# Changing an antibody against a Shewanella DUF1488 protein

The target is a DUF1488 domain-containing protein from Shewanella, possibly just one domain of it: MNQNLIFGDDVTALESAVRFSAQQQGQVIQCLISFSSLTKLSSLLVTVNNAVTVFEQIRFDIEELAEKAIKDELFEDDGSILL

The starting antibody Fv has a heavy chain (HC) and a light chain (LC), each numbered sequentially: VH: EVQLQESGPSLVKPSQTLSLTCSVTGDPISLHLWSWIRKFPGNKLEYMGYIFPDGDTDYHPSLKSRISITRDTSKNQHYLQLSSVTTEDTATYYCANQNKEYWGEGTLVTVSA VL: DIVLTQSPATLSVTPGDSVSLSCRASQSVESVLHWYQQKSHESPRLLIKYASTRLSGIPSRFSGSGSGTDFTLSINSVETEDFGMYFCQQGLRVPLTFGGGTKLEIK

In silico complex, binder last:
């Protein structure tokens, strides 16, 4: 049970979400946070043009949410985390 | 060419629910961010809320307790519901797309006894 | 909420005049400020996005400038088709807000 999560630098804006990754015990977990969720968390209207900037501004809050979702085993059918 | 058309009752009584439909042609609604905007007498415009491509919503805080924006992607329509209306909700209601490049024609809704 | 204050409320001009419309934000909206035109009995029409980017099909006599809290829409040599309402709108922070409008009318 080595449960430390490491979040990578691979933050990428998609059409309606930001994709990032976590590692747990060498396994890569793909994470997505929707522009809607980013908007609600940041109070900034998130679009493809500002999504990565907004993500980085509130990165620690997003990683905390992802860690909780992983701990609670809230994986999608494809093994990803959707926030 | 994208076209938007609002429809619904033009007269609603106080305390009732205002229900409007935005019908979209020319683009699938699931590809864009759509919003509802209203214009009060006196030319004041108010953003009411919007629906993201994934179907999630965000609402103006003053309206959160009585607004609902939903959609039916198979009919290519968005819906606005505003409950417990008062005469202060009298306005022209518009739907619009993500860059506000396409606006519907607007529909005047009067709230009166 | 970010308040957008437009001035003047009404601007009376003769076709051919050049005008500037002001929009001031209560806090910085960076460059996420958009300008709309609304003529009588028509829906709003987006003219300028992101403070200075003119949409395709908008005449070159329209231009926008500013950042932060102070923004200007300029119309060089007003034409008769330009009369109507002009609104600014900030798109940075929810809730999104509009200014109160400037009415451009014929003198």

All structures and effects on binding described here are computed estimates, and none has been tested experimentally.

## 1. HC F52H/LC L92I

HC F52, in CDR-H2, rests against target F35, S36 and T39. LC L92, in CDR-L3, touches target L44 and shares a backbone hydrogen bond with L45. If you try HC F52H/LC L92I, what outcome would you anticipate?

A predicted decline, so the starting antibody remains the working design. The mutant cannot be placed reliably on the target. Histidine may be too polar to replace the phenyl ring, though either change could be responsible.

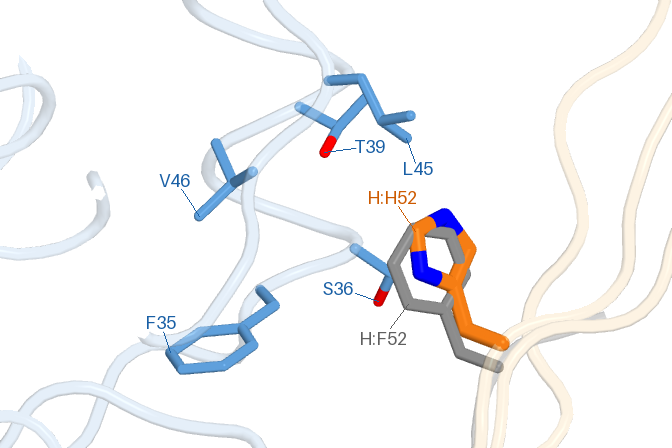
HC F52H beside target F35, S36, T39 and L45, with the old side chain gray, the new one orange and target residues blue. Dashes in these pictures mark polar contacts in a single prediction; a bond that most other predictions lack is treated as absent in the text.

## 2. HC F52N/D54G

Near the HC F52 ring, HC D54 grazes target S34. Can you tell whether HC F52N/D54G damages the interface?

Yes, predicted binding suffers badly, and both changes are dropped. Again no dependable binding position emerges. Asparagine offers little hydrophobic surface and glycine may loosen the loop, so both are plausible causes.

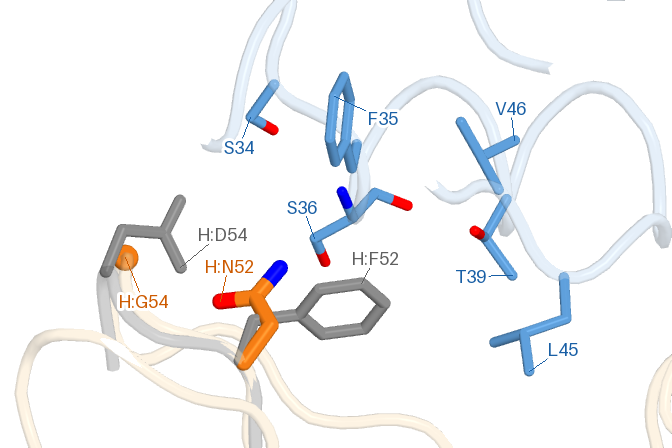
HC F52N/D54G, overlaid on the earlier design's pose, with target S34, F35, S36 and T39.

## 3. HC N99D/LC L92H

HC N99, in CDR-H3, has no lasting contact with the target, while LC L92 meets target L44 and L45. Is binding diminished in the HC N99D/LC L92H mutant?

No, it is predicted to be greatly enhanced, and this becomes the working design. LC H92 keeps leucine's contacts, HC D99 stays clear of the target, and HC F52 now also reaches target L45. The pair may seat the loops better, but these contacts hardly explain so large a gain.

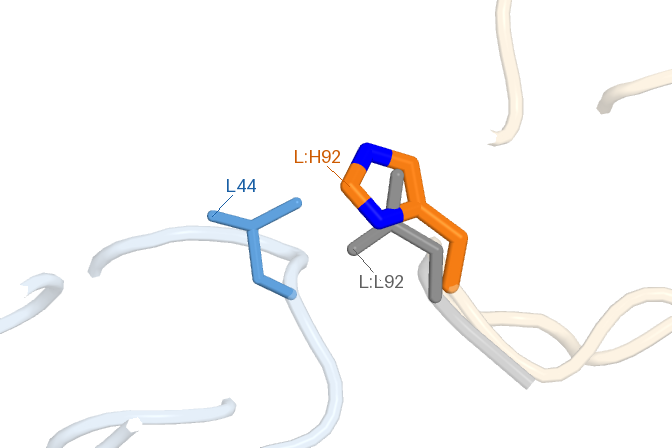
LC L92H next to target L44.

## 4. HC I29V/L31S

Neither HC I29 nor HC L31, both in CDR-H1, consistently touches the target. What happens to binding with HC I29V/L31S?

It likely stays put, and the working design is unchanged. The smaller valine and serine also sit away from the target, which probably explains the indifference.

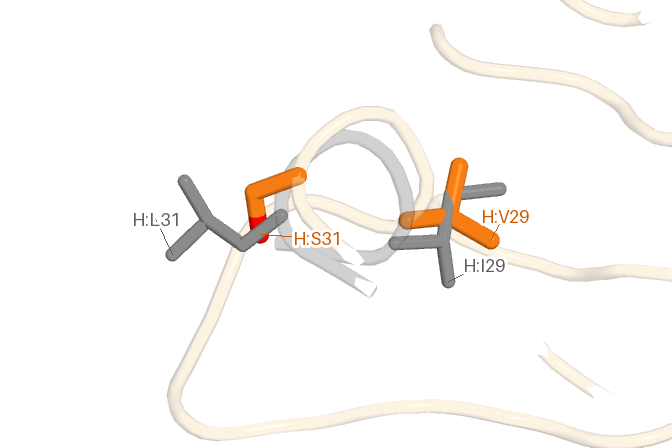
HC I29V/L31S, with no target residue near enough to show.

## 5. HC F52P/D56V

HC F52 now covers target F35, S36, T39 and L45, and HC D56 leans on target S36. Does HC F52P/D56V represent an improvement?

No, a predicted regression, so it is set aside. The antibody shifts on the target, with HC P52 only brushing S36 and HC V56 only brushing S36 and K40. Losing the broad aromatic surface is a likely cause, though valine may contribute.

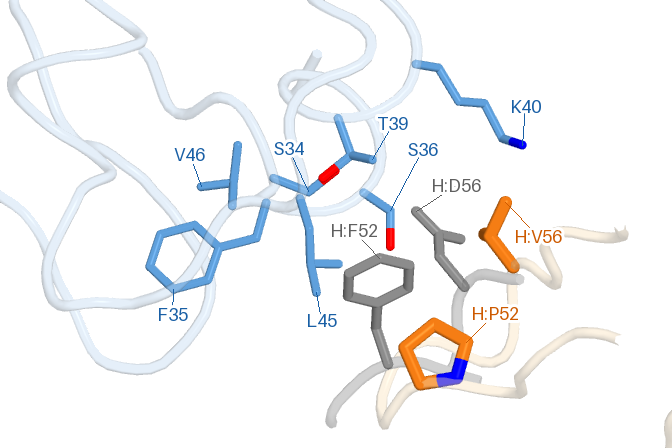
HC F52P/D56V near target F35, S36, T39, K40 and L45.

## 6. HC D56G/Q98I

HC D56 lies against target S36, whereas HC Q98, in CDR-H3, makes no stable contact. What would you expect from HC D56G/Q98I?

A predicted improvement, and both changes join the working design. HC G56 just skims target S36, and HC I98 lightly meets L45. HC L33 also settles against L45, while HC D54 rests on target S34 and hydrogen-bonds to the F35 backbone. Isoleucine may make a better neighbor for L45, and glycine may let CDR-H2 adjust, but their effects cannot be separated.

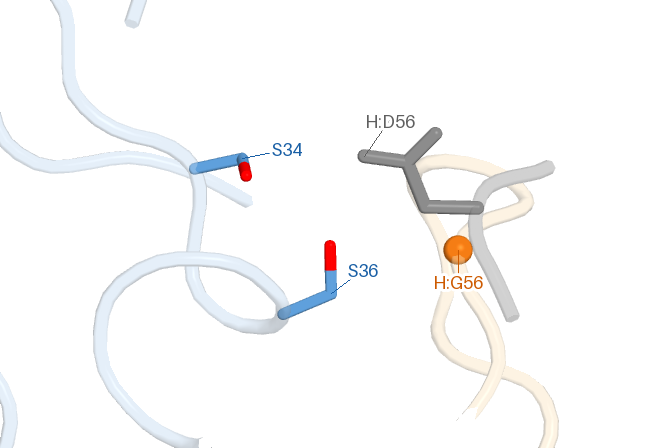
HC D56G near target S34 and S36.

## 7. HC D99N/LC G91A

HC D99 sits off the target, and LC G91 grazes target L45. Would you say HC D99N/LC G91A harms the interface?

Yes, predicted binding suffers severely, and the mutant is discarded. Both positions keep much the same relationship to the target, but HC D54 trades its hydrogen bonds to the target F35 and S36 backbone for one to S34. The added methyl might crowd CDR-L3, or restoring asparagine might undo an indirect benefit. The contacts do not settle it.

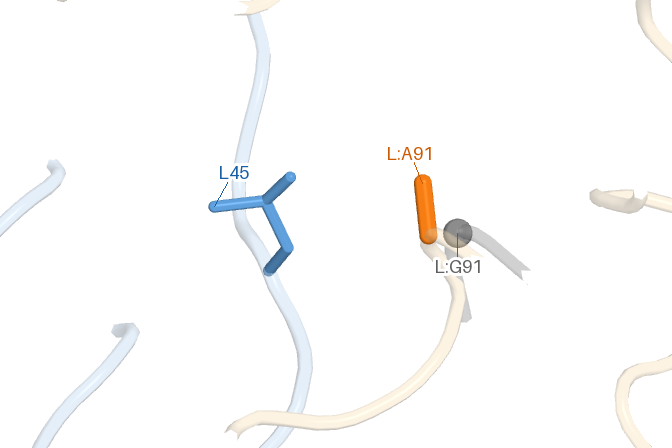
LC G91A beside target L45.

## 8. HC F52V/P53Q

HC F52 spans the target's F35 to T39 helix and L45, while HC P53 makes glancing contact with target S16. Is binding weakened by HC F52V/P53Q?

Yes, it is predicted to be much weaker, so neither change is kept. HC V52 only skims target S36, and HC Q53 still just grazes S16. HC Y50 replaces HC L33 against target L45, and HC D54 loses target S34 and F35. Valine is probably too short to bridge the surface that phenylalanine covers.

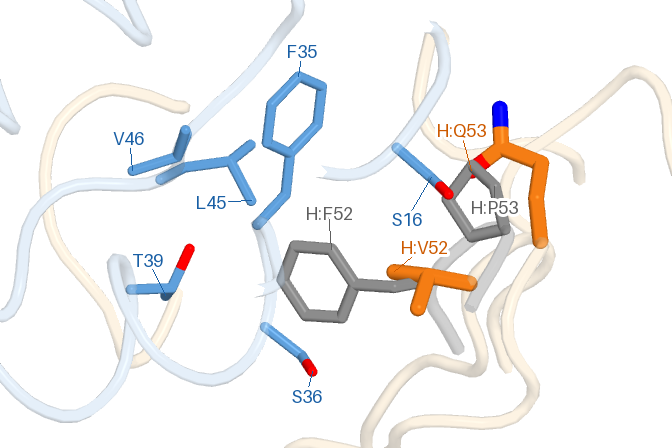
HC F52V/P53Q with target S16, F35, S36, T39 and L45.

## 9. HC G56A/LC V94I

HC G56 brushes target S36. LC V94 nestles against target T39, S43 and L45, with a backbone hydrogen bond to S43. What becomes of binding with HC G56A/LC V94I?

It likely stays level, and the working design stands. HC A56 still brushes S36, and LC I94 keeps T39, L45 and the hydrogen bond, presumably because isoleucine is also branched and hydrophobic. HC P53 moves against target S16. HC D54 loses its S34 contact and its bonds to the target backbone, so those appear dispensable here.

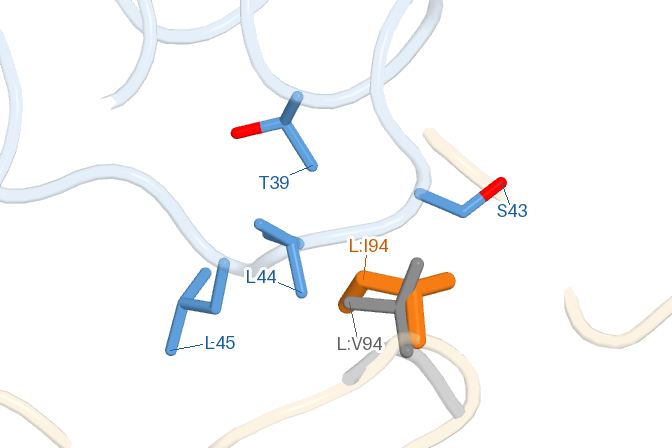
LC V94I among target T39, S43, L44 and L45.

## 10. HC F52Y/LC R93L

HC F52 touches target F35, S36, T39 and L45, and LC R93 lies against target S43. Is HC F52Y/LC R93L an improvement?

No, a large predicted regression, and it is dropped. HC Y52 keeps F35 and S36 and hydrogen-bonds to T39, but loses L45, as does HC L33. HC D54 slips from target S34 and F35, while LC L93 touches S43 and L44. Tyrosine's hydroxyl may disturb a snug nonpolar fit, although removing the arginine could also be costly.

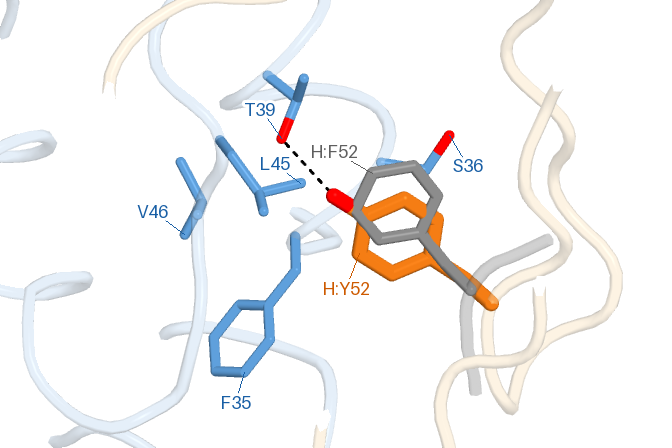
HC F52Y beside target F35, S36, T39 and L45.

## 11. HC G56D/D58Y

HC G56 and HC D58 lightly touch target S36 and K40, respectively. If you try HC G56D/D58Y, what do you anticipate?

Essentially no predicted change, so glycine and aspartate stay. HC D56 forms a hydrogen bond with target S36 and a salt bridge with K40, and HC Y58 grazes K40. Meanwhile HC F52 loses target L45, and HC D54 loses S34 and F35. Gains and losses may cancel, and exposed salt bridges often add little because water competes for the charges.

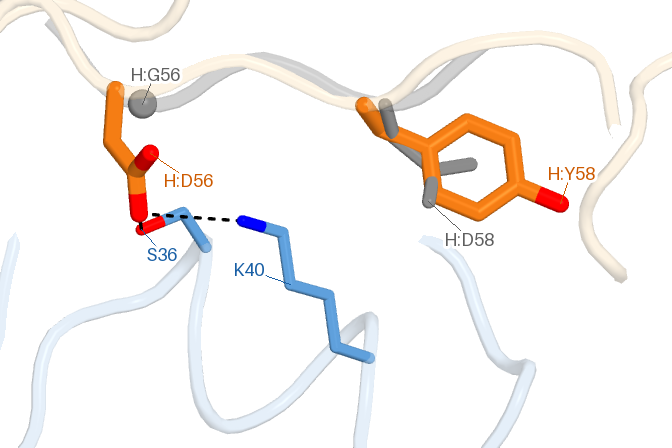
HC G56D/D58Y near target S36 and K40.

## 12. HC T57S/LC V94H

The HC T57 backbone hydrogen-bonds to target K40, and LC V94 sits among target T39, S43 and L45. Can you tell whether HC T57S/LC V94H hurts the interface?

Yes, binding likely suffers, and the mutant is not retained. Backbone hydrogen bonds survive at both positions, and HC Y50 reaches target L45, but LC H94 loses all of valine's packing. That suggests a polar ring fits poorly in this niche.

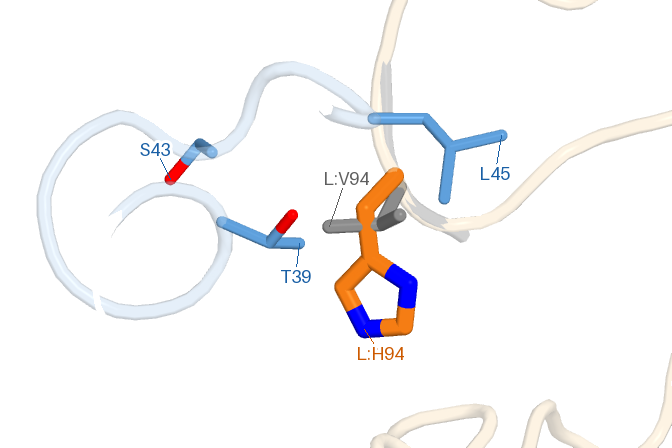
LC V94H next to target T39, S43 and L45.

## 13. HC G56Y/D99W

HC G56 skims target S36, and HC D99 has no persistent contact. Is binding diminished by HC G56Y/D99W?

No, predicted binding is about the same, and the working design remains. HC Y56 lies on target S36 and K40. HC W99 reaches target S16, F35 and T47 and hydrogen-bonds to the V46 backbone, while HC P53 also presses on S16. However, HC L33 and F52 lose target L45, and HC D54 loses S34. The large rings seem to redistribute contact without a net benefit.

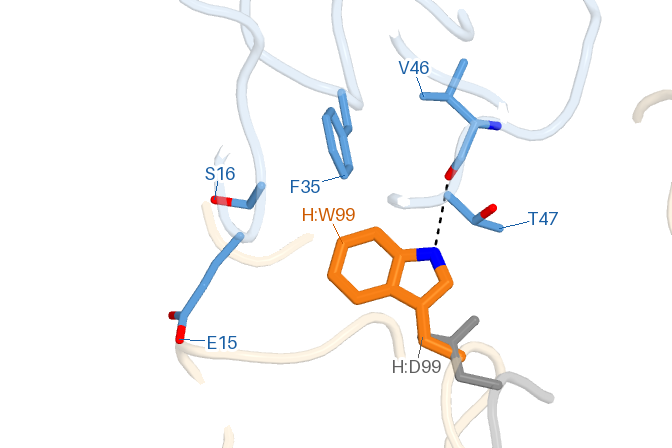
HC D99W with target S16, F35, V46 and T47.

## 14. LC V94E/L96Y

LC V94 and LC L96 both press on target L45, with the valine also meeting T39 and S43. What happens to binding with LC V94E/L96Y?

It likely falls sharply, and both changes are discarded. The mutant has no reliable modeled position on the target. Burying glutamate's charge beside leucine would be costly, and tyrosine may be too bulky.

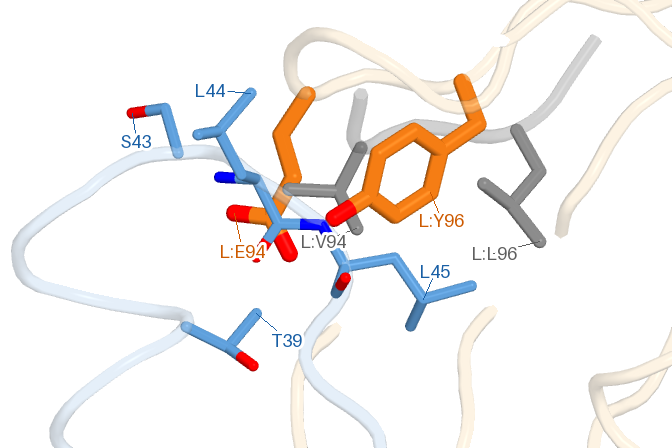
LC V94E/L96Y near target T39, S43, L44 and L45.

## 15. HC D54S/LC H92D

HC D54 touches target S34 and hydrogen-bonds to the F35 and S36 backbone and the S36 side chain. LC H92 rests on target L44, with a backbone bond to L45. Does HC D54S/LC H92D improve binding?

No, it is a major predicted regression and goes no further. How this mutant sits is uncertain. Serine gives up a negative charge suited to the start of a helix, while aspartate puts one beside hydrophobic L44. Either could matter.

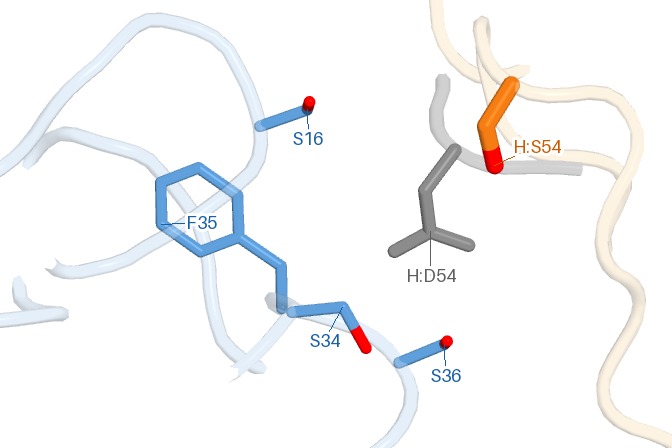
HC D54S, overlaid on the earlier design's pose, with target S34, F35 and S36.

## 16. HC L33A/I98W

HC L33, in CDR-H1, rests against target L45, which HC I98 touches lightly. What outcome would you expect from HC L33A/I98W?

A predicted decline, leaving the working design as it is. HC A33 loses contact, and HC W98 lies on target T47 instead. HC Y50 and P53 gain target L45 and S16, respectively, and HC D54 swaps its bonds to the target backbone for one to S34. Withdrawing both aliphatic side chains may leave L45 less well enclosed.

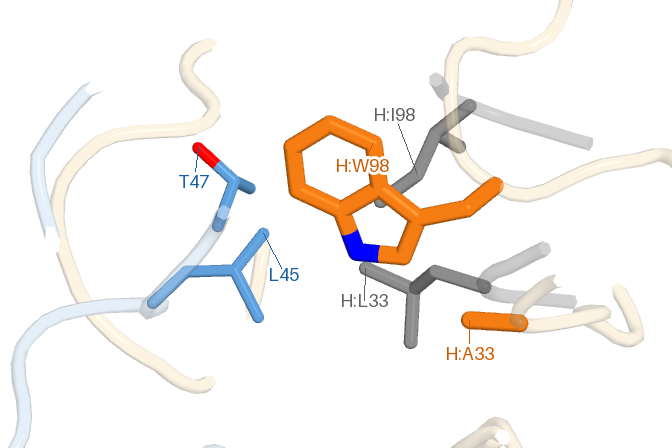
HC L33A/I98W near target L45 and T47.

## 17. HC P53I/K100G

HC P53 grazes target S16, and HC K100, in CDR-H3, makes no regular contact. Would you say HC P53I/K100G damages the interface?

No, it likely benefits binding, and both changes are kept. HC I53 fits more closely against S16, HC G100 stays off the target, and HC L33 loses target L45. Isoleucine's reach may help, though glycine could act indirectly through loop shape.

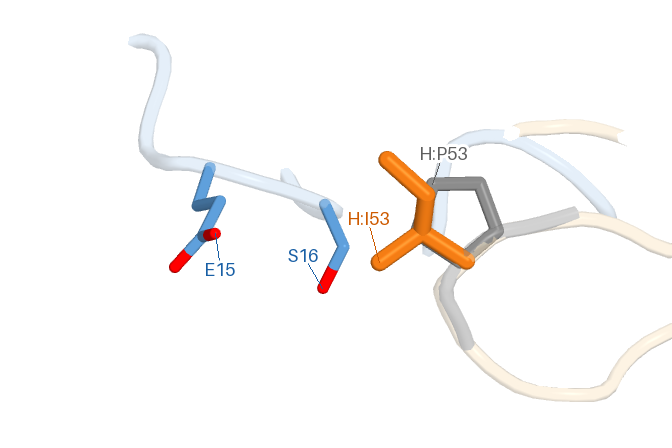
HC P53I beside target E15 and S16.

## What the predictions favor

The best design carries HC P53I/D56G/Q98I/N99D/K100G and LC L92H. It has a confidently modeled interface and is predicted to bind far better than the starting antibody.

Its sequence is: VH: EVQLQESGPSLVKPSQTLSLTCSVTGDPISLHLWSWIRKFPGNKLEYMGYIFIDGGTDYHPSLKSRISITRDTSKNQHYLQLSSVTTEDTATYYCANIDGEYWGEGTLVTVSA VL: DIVLTQSPATLSVTPGDSVSLSCRASQSVESVLHWYQQKSHESPRLLIKYASTRLSGIPSRFSGSGSGTDFTLSINSVETEDFGMYFCQQGHRVPLTFGGGTKLEIK

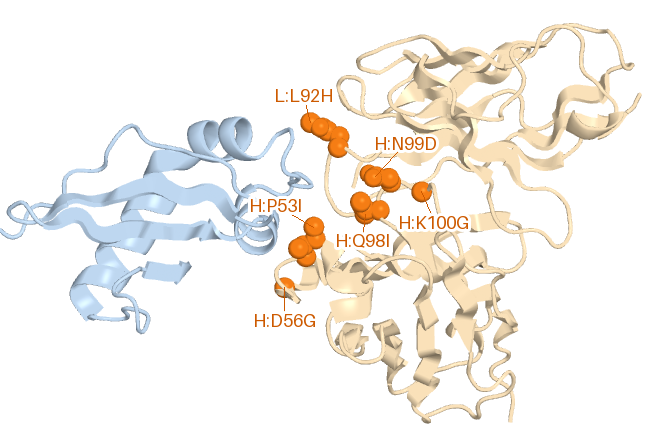
The final complex, with the target pale blue, the binder pale orange and side chains that differ from the start as orange spheres.

Since changes came in pairs, preferences at single positions are inferences. The predictions favor a hydrophobic enclosure around target L45, built from HC F52, HC I98, LC V94 and LC L96. HC 52 appears to need phenylalanine, which also covers the target's F35 to T39 helix, as every mutant replacing it fares worse. LC 94 suits a branched aliphatic residue, either valine or isoleucine.

Around this core, the predictions favor histidine at LC 92 against target L44, isoleucine at HC 53 against target S16, and aspartate at HC 54 by the start of the helix, although its hydrogen bonds can vary. Backbone bonds from LC 92, LC 94 and HC 57 hold target L45, S43 and K40. HC 56 accepts varied side chains, and HC 29 and 31 tolerate smaller ones.

Avoid shrinking HC 52 or making it polar, and avoid polar or charged residues at LC 94. Be wary of added bulk at LC 91, LC 96 and HC 98, and of negative charge at LC 92. A salt bridge to target K40 or extra aromatic contact at the rim brings no predicted gain in mutants that also pull HC F52 away from target L45.